Biochemist: The site on this bacterial peptidoglycan endopeptidase mixes greasy helical side chains with charged groups and exposed backbone. How does a binder cover the first without leaving the others short of polar partners?

The target is: MELLKEYALSFIGVPYRWGGDDAILGYDCSGFIQELLKSCGEDPPEDQTAQKLYDHFEKKGRWNSLGLGALAFYGKDTTKISHVAMMLDGYRIIEAGGGGSTTIDLNAAAAQNAFIRVRLLKERKDLVAIIKPYYHAIGMI

The starting minibinder, which receives all the swaps, is: RSLKEEAEEASRDVGAERFGVVVSERDGRPRVSLIFLLKSKRVARNRRARIKRAEILRRRLEAIFLRHLGAPAEVLIHVGSV

Predicted starting complex, target first:
């Protein structure tokens, strides 16, 4: 798990890009989380939206288990998930944030202050769920 | 040679300070994720060059890990910094 934390932190400052899954060109919120999950063998198959990540882990994760590796899902409700982040500890998350469907290039990312960053779990007011993957491939439940 | 020893040699080729190997499964096939953490200063800022170099190694590692696992394996290279 410490390797996952250090890997995640290495992305700070990488720009947000809508539909992005590339460390050079940028990530969107779910693309970044999928990359982190790939690094520890826990990624769902195929490209995922934030909603699809929620749908996957709602049945395959530990609910309300805070801390490193837990996924924070934000939105209106469990059917309207709009954002996903990974917790670094009991109160902080790392996210590709500040962007949206208009964040299609570096200029838009800079103008919108959209990049990978650390935030407080409850800075957004629309937290819907916290679900920790079991992390089977690295020997953690 | 072990899987860990092969990963350690690859870590030296890319200049990693720390490395990790995670073996998992996708669609009934083995998948090996290699995490290489480089020094955070100048090397981290050259992440593109390190990723390109690691991608060159991917084909070699796929062949090596096929011999160790007895089945074709997908190899994923993850480059970060400490």
């Amino acid at each position: 798990m410490e390797l996952l934390k250090e890997y995640a932190l290495s992305f700070i400052g990488v720009p947000y890009r809508w539909g992005g899954d590339d460390a050079i060109l940028g990530y969107d919120c779910s693309g970044f989380i999928q990359e982190l999950l790939k690094s520890c063998g826990e990624d769902p198959p195929e490209d995922q939206t934030a909603q699809k990540l929620y749908d996957h882990f709602e049945k395959k994760g530990r609910w309300n288990s805070l801390g490193l590796g837990a996924l924070a899902f934000y939105g209106k409700d469990t059917t309207k998930i709009s954002h996903v982040a990974m917790m670094l500890d009991g109160y902080r998350i790392i996210e590709a944030g500040g962007g949206g469907s208009t964040t299609i290039d570096l200029n838009a990312a800079a103008a919108q202050n959209a990049f990978i960053r650390v935030r407080l779990l409850k800075e957004r007011k629309d937290l819907v769920a916290i679900i920790k993957p079991y992390y089977h491939a690295i020997g953690m439940i | 040679r072990s899987l860990k020893e092969e990963a350690e040699e690859a870590s030296r080729d890319v200049g990693a300070e720390r490395f990790g190997v995670v073996v998992s499964e996708r669609d009934g096939r083995p998948r090996v994720s290699l995490i290489f953490l480089l020094k955070s200063k100048r090397v981290a800022r050259n992440r593109r060059a390190r990723i390109k170099r690691a991608e060159i190694l991917r084909r070699r590692l796929e062949a090596i890990f096929l011999r160790h696992l007895g089945a074709p394996a997908e190899v994923l290279i993850h480059v970060g910094s400490v």

Structural biologist: It begins by laying three strands against the target's helices. Every structure and outcome here is computed, with nothing measured.

Biochemist: What do Ala49Val and Glu55Pro together do to binding?

Structural biologist: Predicted binding strengthens, and this becomes the working design. In the binder's second helix, Val49 reaches target Ile24, where alanine had no steady contact. Binder position 55 has no steady partner before or after. The added hydrophobic contact may help, but neither swap is tested alone.

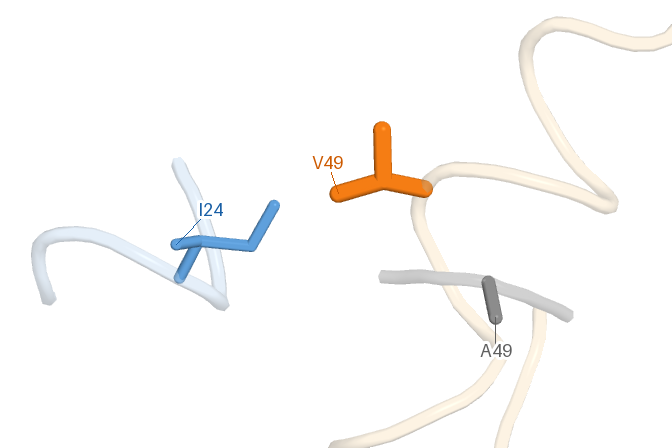
Ala49Val beside target Ile24, with the old side chain gray, the new one orange and the target blue. Dashes in these pictures mark polar contacts in a single prediction; a bond that most other predictions lack is treated as absent in the text.

Biochemist: Does the Arg26Asn variant bind more tightly than the working design?

Structural biologist: No, modelled binding is weaker. On the binder's first strand, Arg26 forms a salt bridge with target Asp43 and hydrogen-bonds to its backbone. Asparagine only grazes that loop, probably lacking both the reach and the charge.

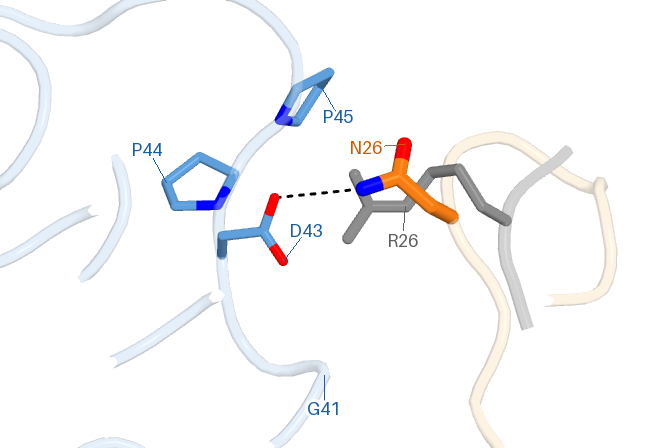
Arg26Asn with target Gly41, Asp43, Pro44 and Pro45.

Biochemist: Would Arg18Ile with Phe19Asn outcompete the working design?

Structural biologist: No, it is predicted to lose badly, with no reliable placement on the target. These first-strand swaps remove a salt bridge to target Glu6 and an aromatic ring resting on target Ile141. Either loss could matter.

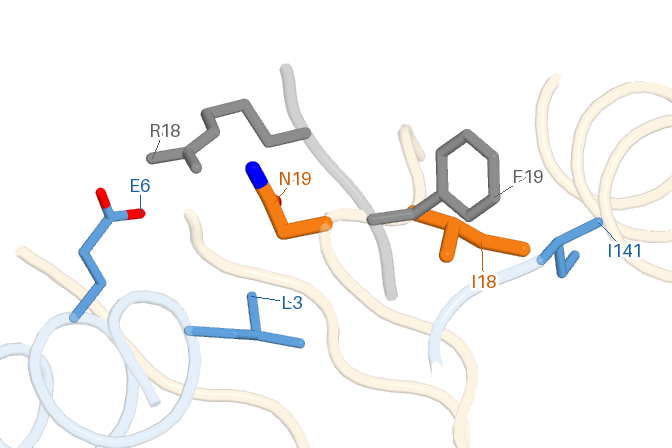
Arg18Ile and Phe19Asn overlaid on the earlier pose, with target Leu3, Glu6 and Ile141.

Biochemist: Is the variant with Val23Gly and Arg26Asn a stronger binder?

Structural biologist: No, it is computed to be far weaker, and its pose is uncertain. Binder Val23 only brushes target Ala137, but flexible glycine may loosen the first strand, compounding the loss of the bridge to target Asp43.

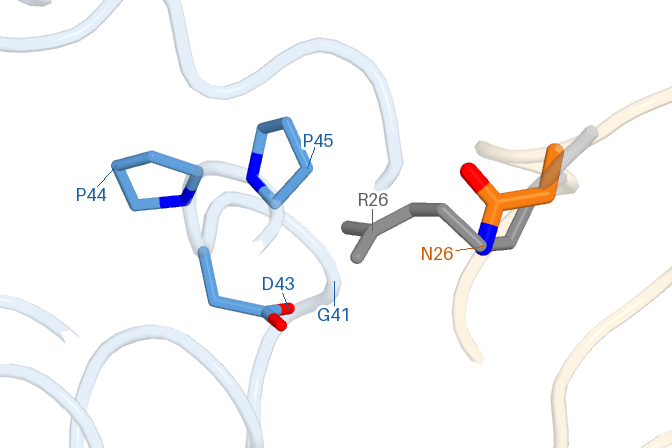
Arg26Asn in this variant, near target Asp43 and Pro45.

Biochemist: What follows from Leu37Arg plus Arg45Val?

Structural biologist: Much weaker predicted binding, without a convincing pose. Leu37, on the binder's second strand, lies against target Leu3, Glu6 and Tyr7, while binder Arg45 skims target Gly13. Burying a charge in that largely greasy patch is a plausible cause, though the swaps come together.

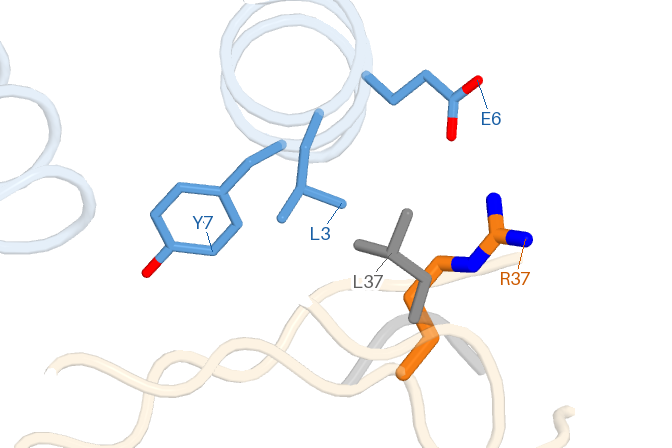
Leu37Arg overlaid on the earlier pose, with target Leu3, Glu6 and Tyr7.

Biochemist: Do Lys4Glu and Arg48Gln give tighter binding?

Structural biologist: Yes, the prediction is tighter, and both join the working design. Binder residue 48 shifts from target Ala23 to Ile24, while residue 4, in the first helix, mostly lets go of target Ile141. Binder His78 also loses a hydrogen bond to target Tyr7, so the contacts offer no clear explanation.

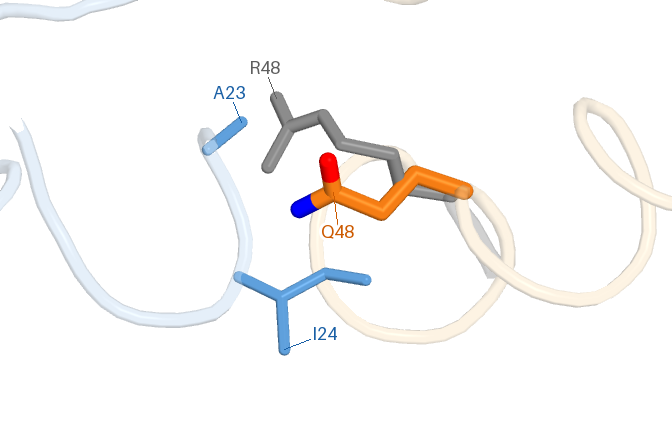
Arg48Gln with target Ala23 and Ile24.

Biochemist: Would Ser33Glu outcompete this working design?

Structural biologist: No, it is expected to lose heavily, and no dependable pose emerges. Ser33, on the binder's second strand, hydrogen-bonds to the backbone of target Lys38 and nestles against target Ser39. Glutamate is probably too long, and cannot donate that bond.

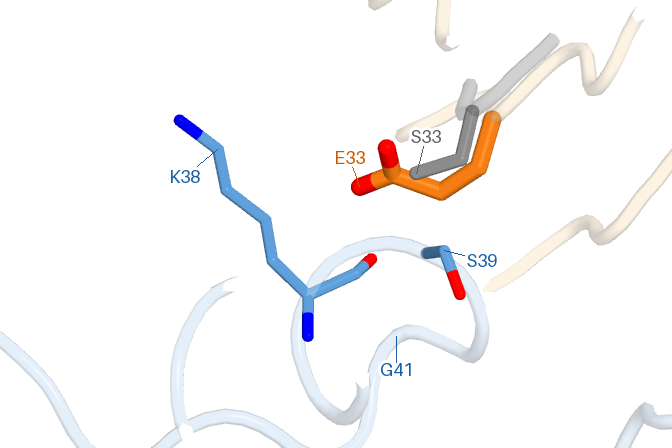
Ser33Glu with target Lys38, Ser39 and Gly41.

Biochemist: Is Ser33Ala with Gly80Leu a stronger binder?

Structural biologist: No, it is modelled as far weaker, with its placement unresolved. Alanine lacks the bonding hydroxyl, and leucine adds bulk where the binder's third strand passes target Tyr7 and Ser10. Either could be responsible.

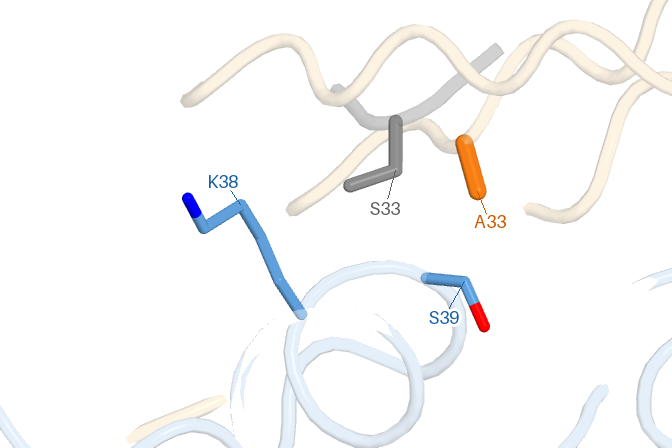
Ser33Ala with target Lys38 and Ser39.

Biochemist: How do Glu4Leu and Ala7Val affect binding?

Structural biologist: It weakens in the prediction. Neither new first-helix residue holds on to the target. Elsewhere, a salt bridge to target Desp22 appears, but packing against target Ser10, Gly41 and Ala137 is lost, suggesting an indirect shift in the fit.

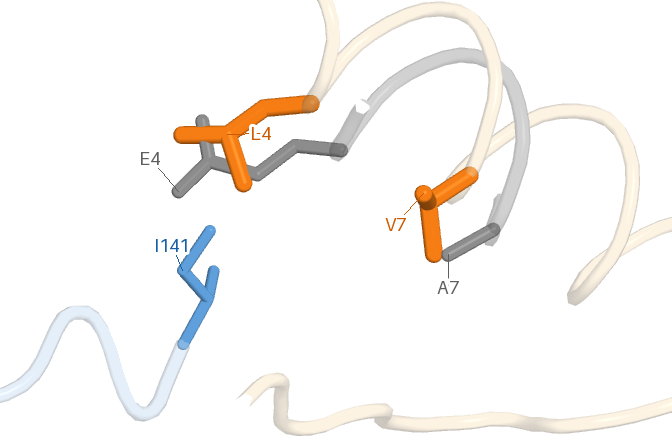
Glu4Leu and Ala7Val with target Ile141.

Biochemist: Does Leu37Val with Val79Pro bind more tightly?

Structural biologist: No, computed binding is far weaker, with no trustworthy pose. Valine may fall short of the target's Leu3 and Tyr7, while proline removes a backbone hydrogen-bond donor and could distort the binder's third strand.

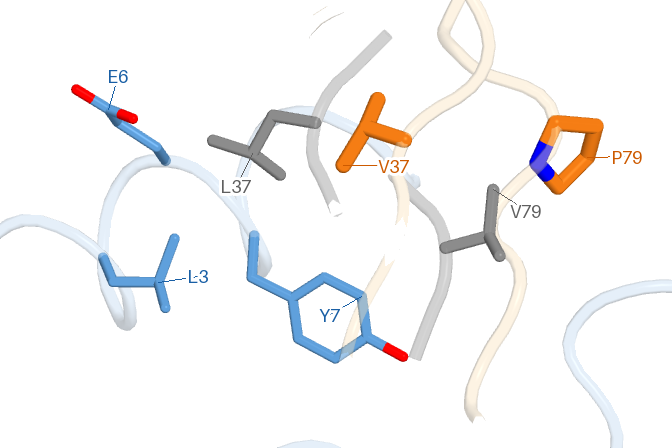
Leu37Val and Val79Pro with target Leu3, Glu6 and Tyr7.

Biochemist: Would His78Gln outcompete the working design?

Structural biologist: No, it is predicted to lose. This third-strand glutamine keeps histidine's contacts with target Tyr7, Glu35, Lys38 and Ser39, and even adds backbone hydrogen bonds. However, binder Ser33 loses its packing on target Ser39, and binder Arg45 its bond to target Ile12. Those losses may outweigh the local gains.

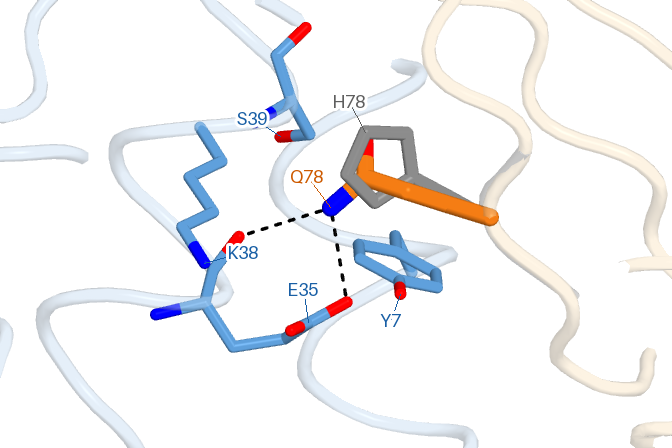
His78Gln with target Tyr7, Glu35, Lys38 and Ser39.

Biochemist: Is the Gln48Glu variant a stronger binder?

Structural biologist: No, it is expected to bind about as well, so glutamine stays. Glutamate leaves target Ile24 and just grazes target Ala23, while binder Arg45 loses its backbone bond. Neither lost contact seems indispensable.

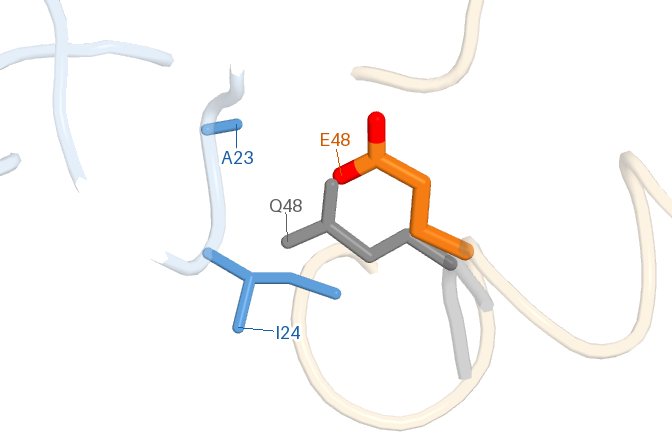
Gln48Glu with target Ala23 and Ile24.

Biochemist: What consequence does Ile35Glu have?

Structural biologist: Predicted binding falls sharply, and the binder finds no clear seat. Its second-strand Ile35 covers target Leu3, Tyr7 and Ser39. A carboxylate there would probably shed water without gaining a compensating partner.

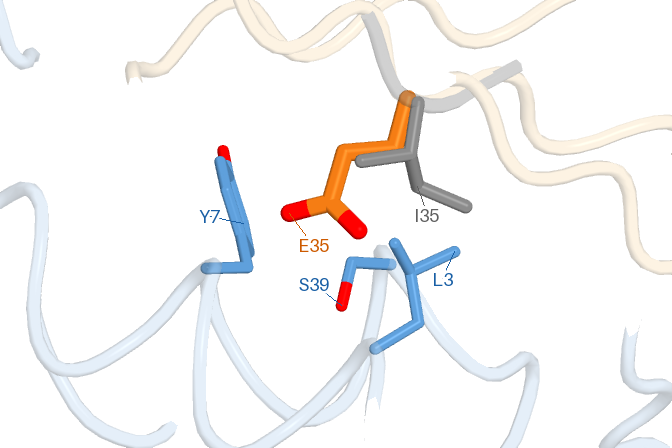
Ile35Glu overlaid on the earlier pose, with target Leu3, Tyr7 and Ser39.

Biochemist: Does Glu4Asp with Ser81Leu bind more tightly?

Structural biologist: No, modelled binding is much weaker. Both positions touch the target lightly at most, before and after. Other binder residues lose contacts with target Pro45, Ser10 and Ile12, but that hardly explains so large a drop.

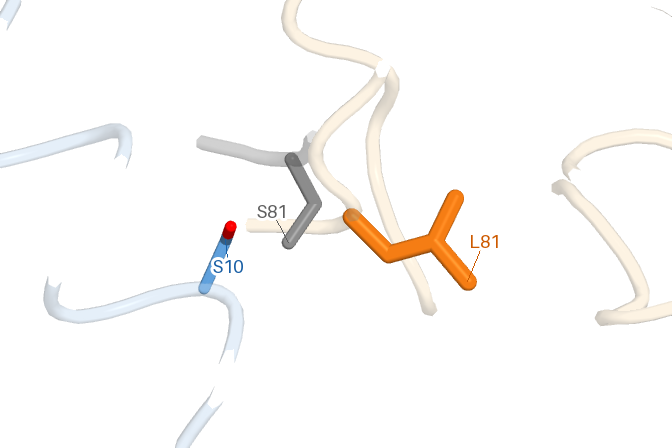
Ser81Leu with target Ser10.

Biochemist: Would Leu76Asn outcompete the working design?

Structural biologist: Yes, it is predicted to, and the swap is kept. On the binder's third strand, leucine only brushes target Lys38, whereas asparagine settles against it. A small polar amide may suit that charged neighbour better.

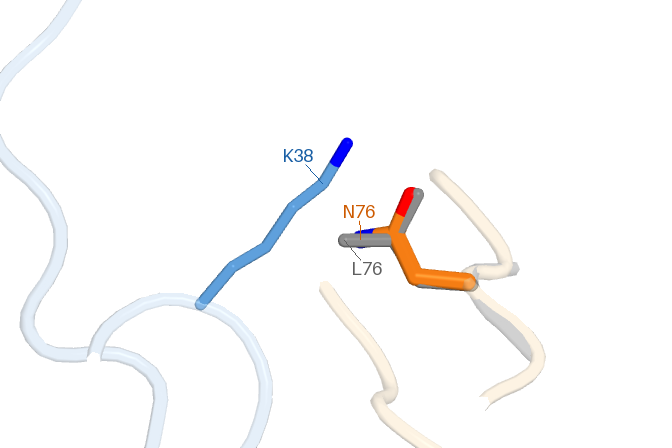
Leu76Asn with target Lys38.

Biochemist: Is the Arg45Val variant a stronger binder?

Structural biologist: No, it is computed to be weaker. Valine cannot make arginine's hydrogen bond to the backbone of target Ile12. The binder's second helix also loses its contact with target Ser10 and meets target Ile24 through different residues, so the cost may come from repositioning the helix.

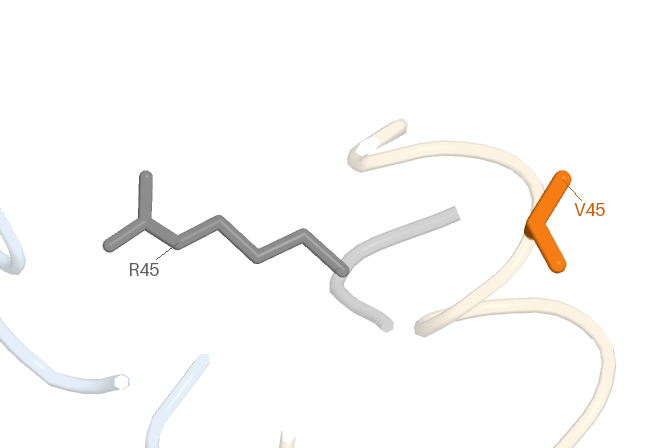
Arg45Val, with the old binder overlaid on the new pose and no target residue close enough to draw.

Biochemist: Which design is best overall?

Structural biologist: The one carrying Lys4Glu, Arg48Gln, Ala49Val, Glu55Pro and Leu76Asn. It is predicted to bind far better than the start, with a confidently modelled interface.

Its sequence is: RSLEEEAEEASRDVGAERFGVVVSERDGRPRVSLIFLLKSKRVARNRQVRIKRAPILRRRLEAIFLRHLGAPAEVNIHVGSV

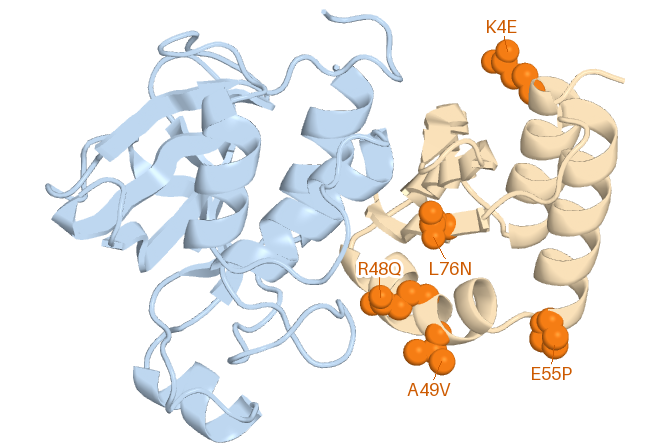
The final complex, with the target pale blue, the binder pale orange and the changed side chains as orange spheres.

Biochemist: What does this target want from a binder?

Structural biologist: The predictions favor a hydrophobic centre, with binder Ile35 and Leu37 over target Leu3 and Tyr7. Beside it, they favor a small hydrogen-bond donor, binder Ser33, at the backbone of target Lys38, and binder His78 near target Glu35. Long, positive binder side chains, Arg18 and Arg26, meet target Glu6 and Asp43, though the evidence for binder positions 18 and 37 comes only from paired swaps.

At the edges, the favored design has polar Asn76 against target Lys38, Arg45 reaching the target's backbone, and Val49 on target Ile24. The predictions argue against putting charge in the centre or shortening those arginines and, less certainly, against introducing glycine or proline into the strands.